# Designing a minibinder against a Linum UspA domain-containing protein

The starting design is a 63-residue minibinder that pairs its fourth strand with a strand of its target, a UspA domain-containing protein from Linum. Its second helix rests against a largely hydrophobic patch nearby. All structures and outcomes here are computed, and none is measured.

Target sequence: MAEKQVMVVGIDDSEHSVYALQWTLDHFFTPLPADASLFNLVLVHAKPTPTSVVGLAGPGAAEVLPYVDSDLKKIAARVVDKAKQICNDHKSVKEAVFEVVEGDARNVLCEAVEKHGASVLVVGSHGYGAIKRAVLGSVSDYCAHHAHCTVMIIKKPKHKH

Starting design: EIYEKNGISVEISKGENGKTLFRIRYGDEEIYIYIPEEDLKNSNPERIKKIFKFIKLYKLIFQ

The binder's Glu30, Tyr32 and Tyr34 form backbone hydrogen bonds with target Lys155, Ile153 and Val151, while its helix covers target Trp23, Phe28 and Leu38. Substitutions are made in the working design, the best binder so far.

1. What does Lys19Trp + Glu29Met + Ile33Tyr + Phe54Ser do to the starting design? The predicted effect is strongly negative. No reliable pose emerges, so the new contacts are unknown. Removing Lys19, which hydrogen-bonds to the target backbone, and Phe54, which covers target Phe28 and Leu38, may both contribute.

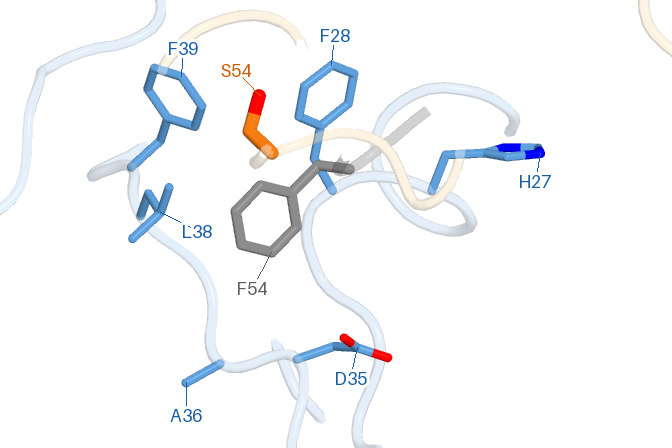
Phe54Ser near target Phe28 and Leu38, with the old side chain gray, the new one orange and target residues blue. These views use one predicted model apiece and draw its polar contacts as dashes; the text counts only contacts that most of the models share.

2. How does Ile33Tyr + Tyr34Lys + Phe54Ser fare? Its predicted effect is also strongly negative, and the binder cannot be placed with confidence. The original Ile33 lies against target Met152, and Tyr34 against target Ala144 and Ile153. More polar replacements plausibly suit these hydrophobic partners poorly.

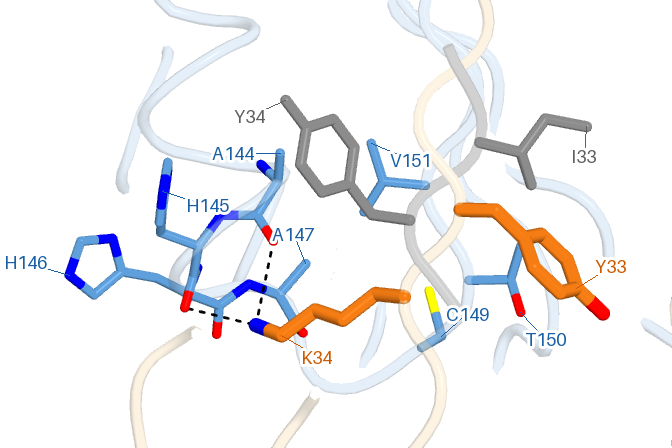
Tyr34Lys and Ile33Tyr near target Ala144, Thr150 and Val151.

3. What comes of Gly15Ala + Glu16Arg + Tyr32Phe + Phe54Met? The predicted effect is positive, and this becomes the working design. Reversing the charge at 16 adds a salt bridge to target Asp141 and a hydrogen bond to target His145. Phe32, lacking the hydroxyl, extends its packing from target Val135 to Leu136 and Ile153. Met54 keeps its predecessor's partners and Ala15 grazes target His145. No substitution can be credited alone.

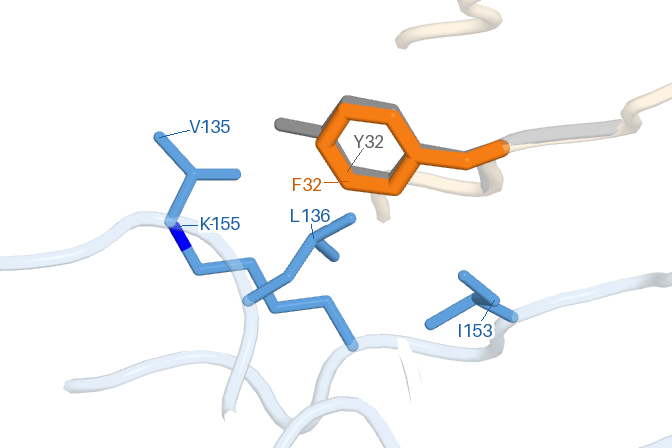
Tyr32Phe among target Val135, Leu136 and Ile153.

4. Does Asn17Gly + Glu29Lys + Ile31Val + Lys50Gln make a difference? The predicted effect is about neutral, so the working design stays. Gly17 loses a hydrogen bond to the backbone of target His145, but Val31 still meets target Trp23 and Ile154, and Gln50 still meets target Leu38.

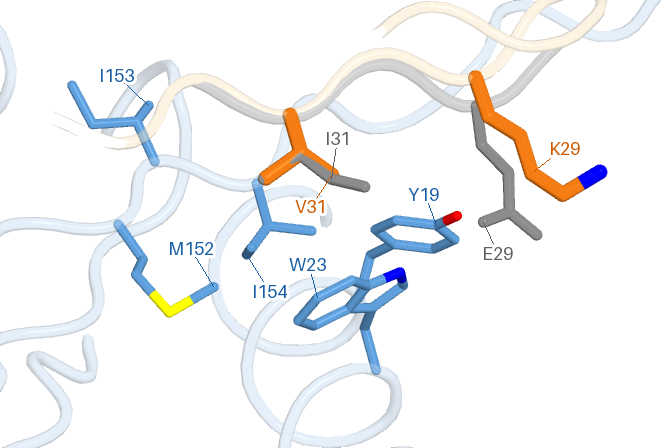
Ile31Val and Glu29Lys near target Tyr19, Trp23 and Ile154.

5. What about Glu29Thr + Phe32Met + Pro36Asp + Arg47Lys? Here the predicted effect is negative. Met32 keeps target Leu136 but gives up the ring's packing against Val135 and Ile153, and Asp36 loses proline's contact with target Cys149. A new hydrogen bond from Thr29 to target Tyr19 apparently does not compensate.

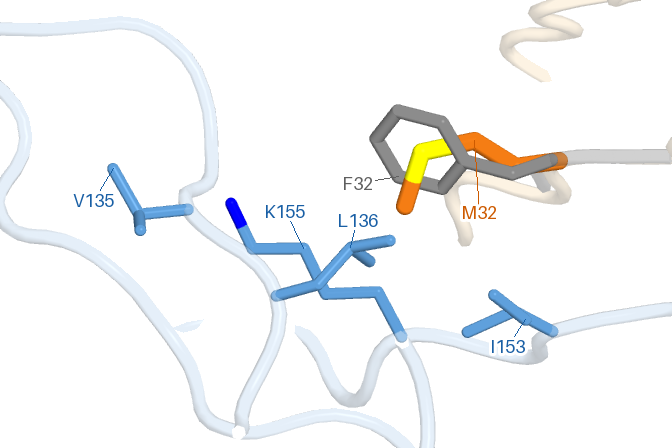
Phe32Met among target Val135, Leu136 and Ile153.

6. Where does Asn17Tyr + Met54Asn + Ile55Thr lead? To a negative predicted effect. Asn54 leaves target Phe28 and Leu38 for Leu32, while Thr55 keeps target Phe28 but loses Trp23 and His27. Small polar side chains probably cover this patch poorly. Tyr17 also trades a hydrogen bond for packing against target His145 and His146.

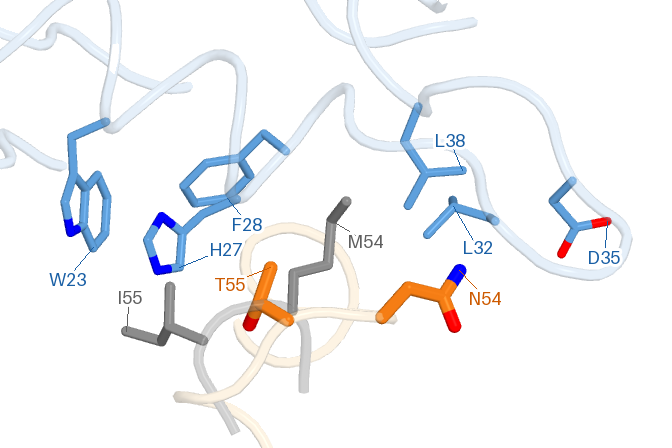
Met54Asn and Ile55Thr near target Trp23, Phe28, Leu32 and Leu38.

7. What happens with Ala15Asp + Lys19Pro + Glu29Arg + Ile31Leu? The predicted effect is large and negative. Proline has no donor to replace lysine's hydrogen bonds to the backbone of target Ala144, Ala147 and Cys149. The binder's Arg16 also loses target Asp141 and His145, suggesting a wider disturbance, and Leu31 loses target Ile154.

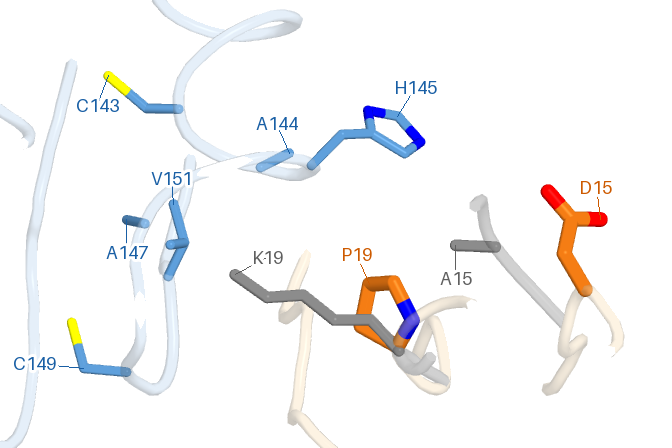
Lys19Pro and Ala15Asp near target Ala144, His145, Ala147 and Cys149.

8. How does Ile33Leu + Arg47Gln + Ile51Gly compare? It has a negative predicted effect. Leu33 still meets target Met152, but Gln47 loses target Gln5 and Gly51 loses target Phe28. Binder residues 50, 54 and 55 shed contacts too, perhaps because glycine leaves a gap and loosens the helix.

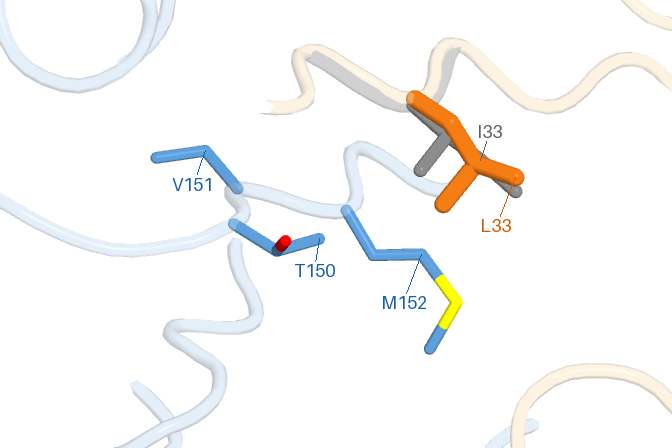
Ile33Leu beside target Thr150, Val151 and Met152.

9. What follows from Glu30Gln + Pro36Ala + Ile55Met? The effect is predicted to be negative. Neutral Gln30 preserves strand pairing with target Lys155 but cannot form the salt bridge. Ala36 loses target Cys149, and Met55 exchanges target His27 for Met152, so several changes could be responsible.

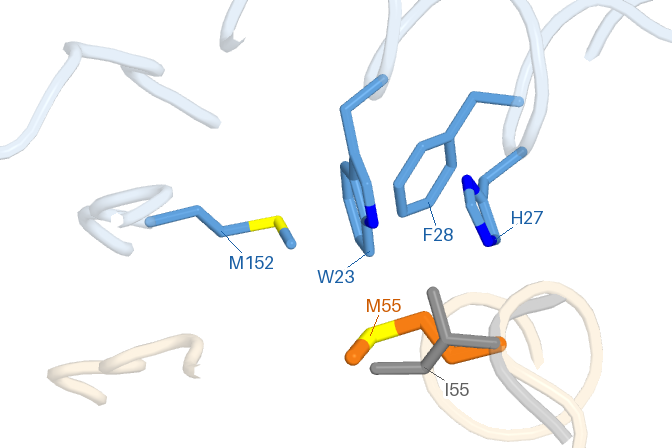
Ile55Met among target Trp23, His27, Phe28 and Met152.

10. And from Arg16Met + Glu30Gln + Ile55Val? Again the predicted effect is negative. The salt bridges to target Asp141 and Lys155 disappear with the binder's charges at 16 and 30. The shorter Val55 also has no lasting contact where isoleucine reaches target Trp23, His27 and Phe28.

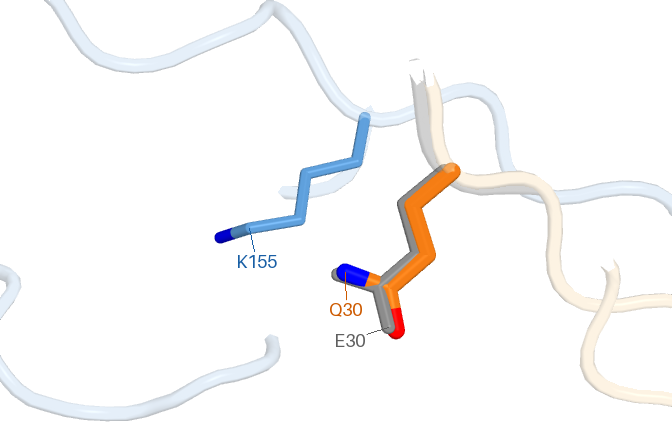
Glu30Gln beside target Lys155.

11. What does Asp28Arg + Ile31Asp + Tyr34Phe bring? A negative predicted effect. Phe34 keeps tyrosine's contacts and adds target Leu136, while Arg28 leaves target Pro157 to hydrogen-bond with the backbone of target Lys158. The likelier cost is Asp31, which loses target Trp23 and puts a charge against hydrophobic target Ile154.

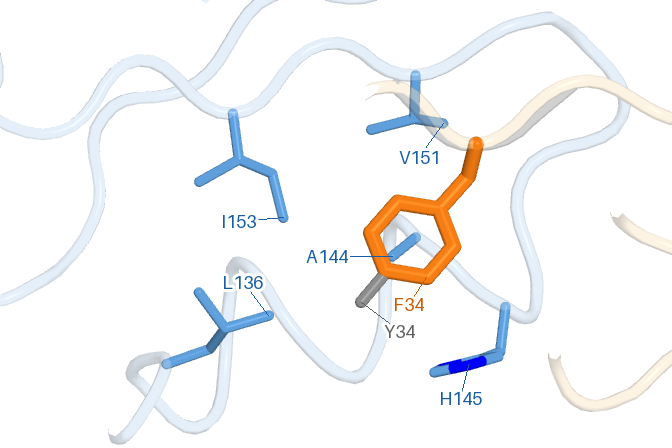
Tyr34Phe among target Leu136, Ala144, His145 and Ile153.

12. How does Tyr34Lys + Arg47Asn + Met54Phe turn out? The predicted effect is strongly negative, with no dependable pose. Phe54 is compatible with docking in the starting design, whereas both designs carrying Lys34 lack a clear pose. This points, without proof, to the loss of the ring against target Ala144, His145 and Ile153.

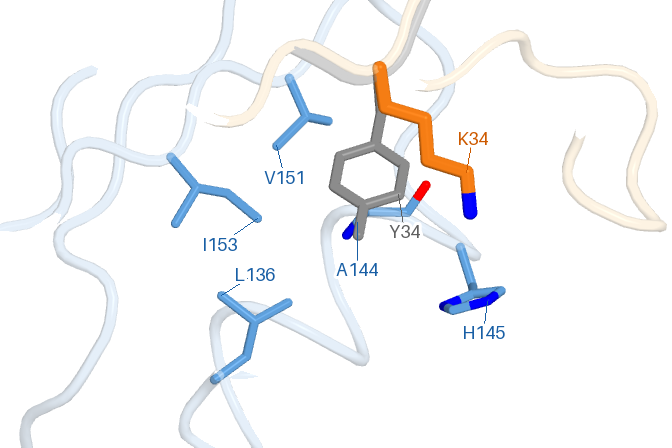
Tyr34Lys near target Ala144, His145 and Ile153.

13. What is the result of Ile33Leu + Ile35Leu + Arg47Lys + Ile48Val? The predicted effect is negative. Leu33 keeps target Met152, Leu35 settles against target Thr150, and Lys47 moves from target Gln5 to Ser119. These contacts explain little, though elsewhere Met54 loses target Leu38 and Ile55 loses target His27.

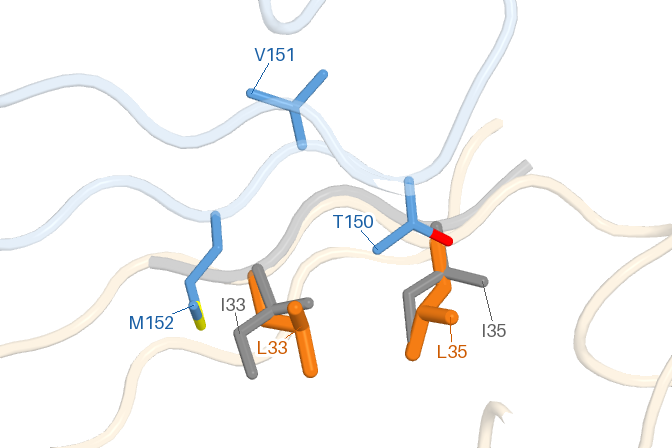
Ile33Leu and Ile35Leu along target Thr150, Val151 and Met152.

14. Which way does Ile35Glu + Pro36Ser + Ile51Leu go? Its predicted effect is sharply negative. Glu35 gains a hydrogen bond to target Thr150 and Leu51 adds target Met152, but Ser36 loses target Cys149 and the binder's Tyr34 loses target His145. Polar residues may unsettle this end of the strand, though the contacts hardly explain so large a drop.

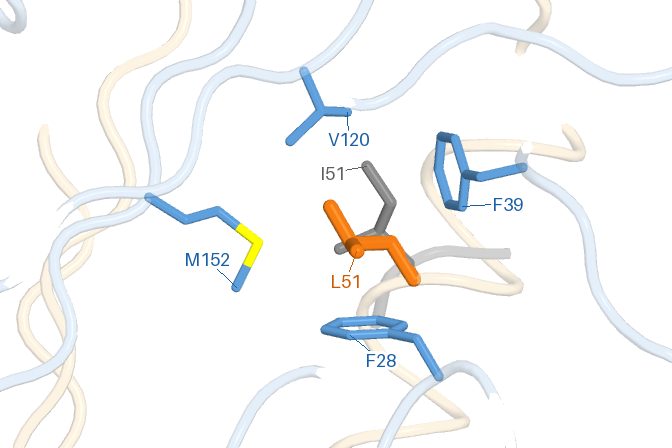
Ile51Leu among target Phe28, Phe39, Val120 and Met152.

15. What of Lys19Pro + Ile33Met + Tyr34Trp + Lys50Ile? A strongly negative effect is predicted. As in design 7, lysine's hydrogen bonds to the target backbone vanish along with Arg16's contacts. The bulkier Trp34 shifts from target Ala144, His145 and Ile153 to Leu136 and Ser140. Met33 and Ile50 keep the existing partners.

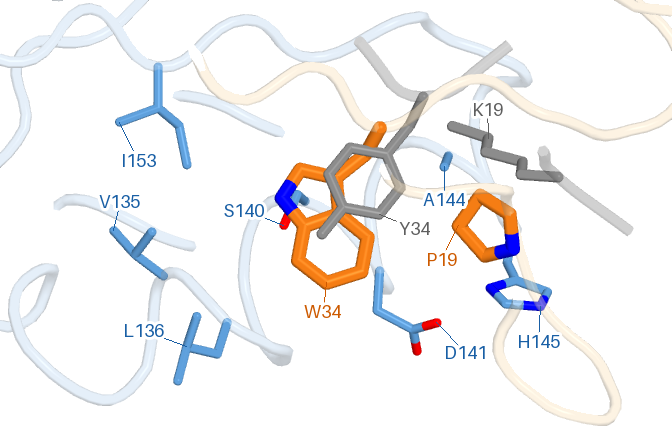
Tyr34Trp and Lys19Pro near target Leu136, Ser140, Ala144 and His145.

16. Does Lys19Leu + Glu29Asp + Ile48Val help or hurt? The predicted effect is negative. Leu19 rests against target His145 but lacks the amine that bonds to the target backbone. That loss probably outweighs the new hydrogen bonds from Asp29 to target Tyr19 and Trp23.

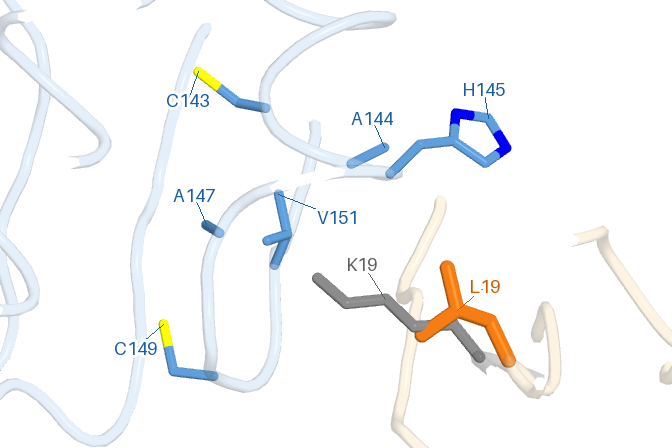
Lys19Leu near target Ala144, His145, Ala147 and Cys149.

17. How does the binder respond to Lys19Phe + Glu30Lys + Tyr34Leu? The predicted effect is heavily negative. Phe19 loses lysine's hydrogen bonds, and Lys30 replaces the salt bridge with a like charge beside target Lys155. Leu34 stays paired with target Val151 but loses Ala144, His145 and Ile153. Backbone pairing alone seems insufficient.

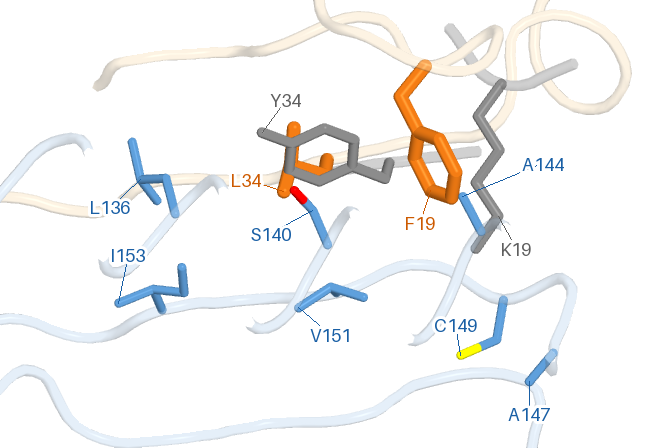
Tyr34Leu and Lys19Phe near target Ala144, Val151 and Ile153.

18. What does Ile31Trp + Lys50Leu + Met54Phe yield? The predicted effect is negative. Trp31 and Leu50 retain the old partners, but Phe54 moves from target Leu38 to His27, and the binder's Ile55 loses target His27 and Phe28. The added rings may crowd the patch.

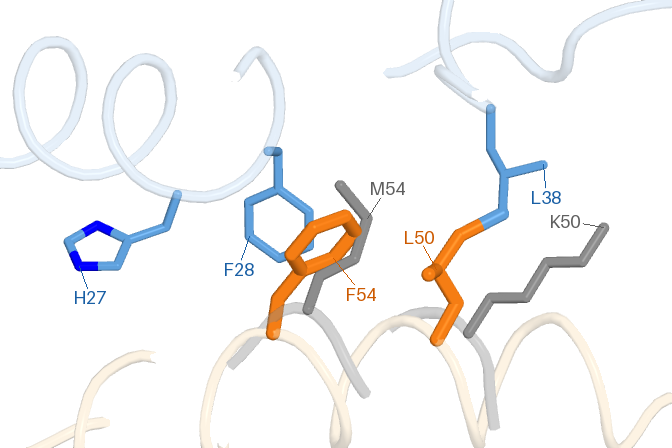
Met54Phe and Lys50Leu near target His27, Phe28 and Leu38.

19. How does Lys14Pro + Ile31Val + Pro45Leu fare? The predicted effect is positive, and all three substitutions are kept. Val31 retains target Trp23 and Ile154, while binder positions 14 and 45 have no lasting target contact before or after. The contacts do not explain the gain, which might arise within the binder's own fold.

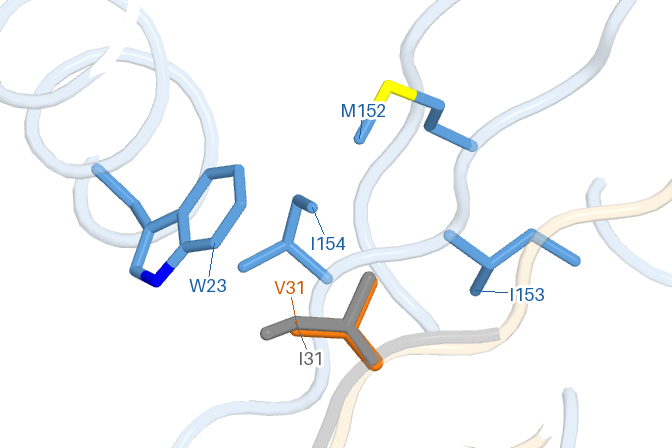
Ile31Val near target Trp23 and Ile154.

Design 19 is the best overall and is predicted to be far better than the start. It carries Lys14Pro + Gly15Ala + Glu16Arg + Ile31Val + Tyr32Phe + Pro45Leu + Phe54Met.

Final design: EIYEKNGISVEISPARNGKTLFRIRYGDEEVFIYIPEEDLKNSNLERIKKIFKMIKLYKLIFQ

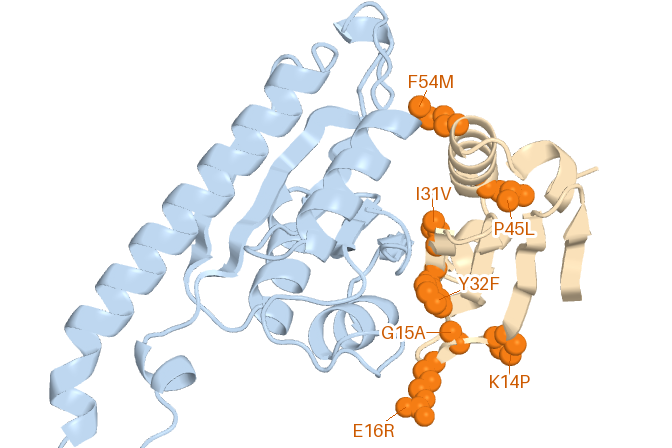
The final complex, with the target pale blue, the binder pale orange and side chains that differ from the start as orange spheres.

What does this target want? Because substitutions come in groups, each preference is an inference. The predictions favor a binder strand paired with target Val151 through Lys155. It carries glutamate at 30 for the Lys155 salt bridge, valine or isoleucine at 31, phenylalanine at 32 against target Val135 and Leu136, isoleucine at 33, a tyrosine-sized ring at 34 and proline at 36.

Beside the strand, they favor lysine at 19, whose amine suits the backbone carbonyls at the end of a target helix. Arginine at 16 is favored against target His145, although its salt bridge is absent from the final model. On the binder helix, Arg47 meets target Gln5, while hydrophobic Ile51, Met54 and Ile55 cover the patch around target Phe28. The predictions disfavor replacing Lys19, removing the negative charge at 30, adding charge at 31 or 34 through 36, and placing small or polar side chains at 51, 54 or 55.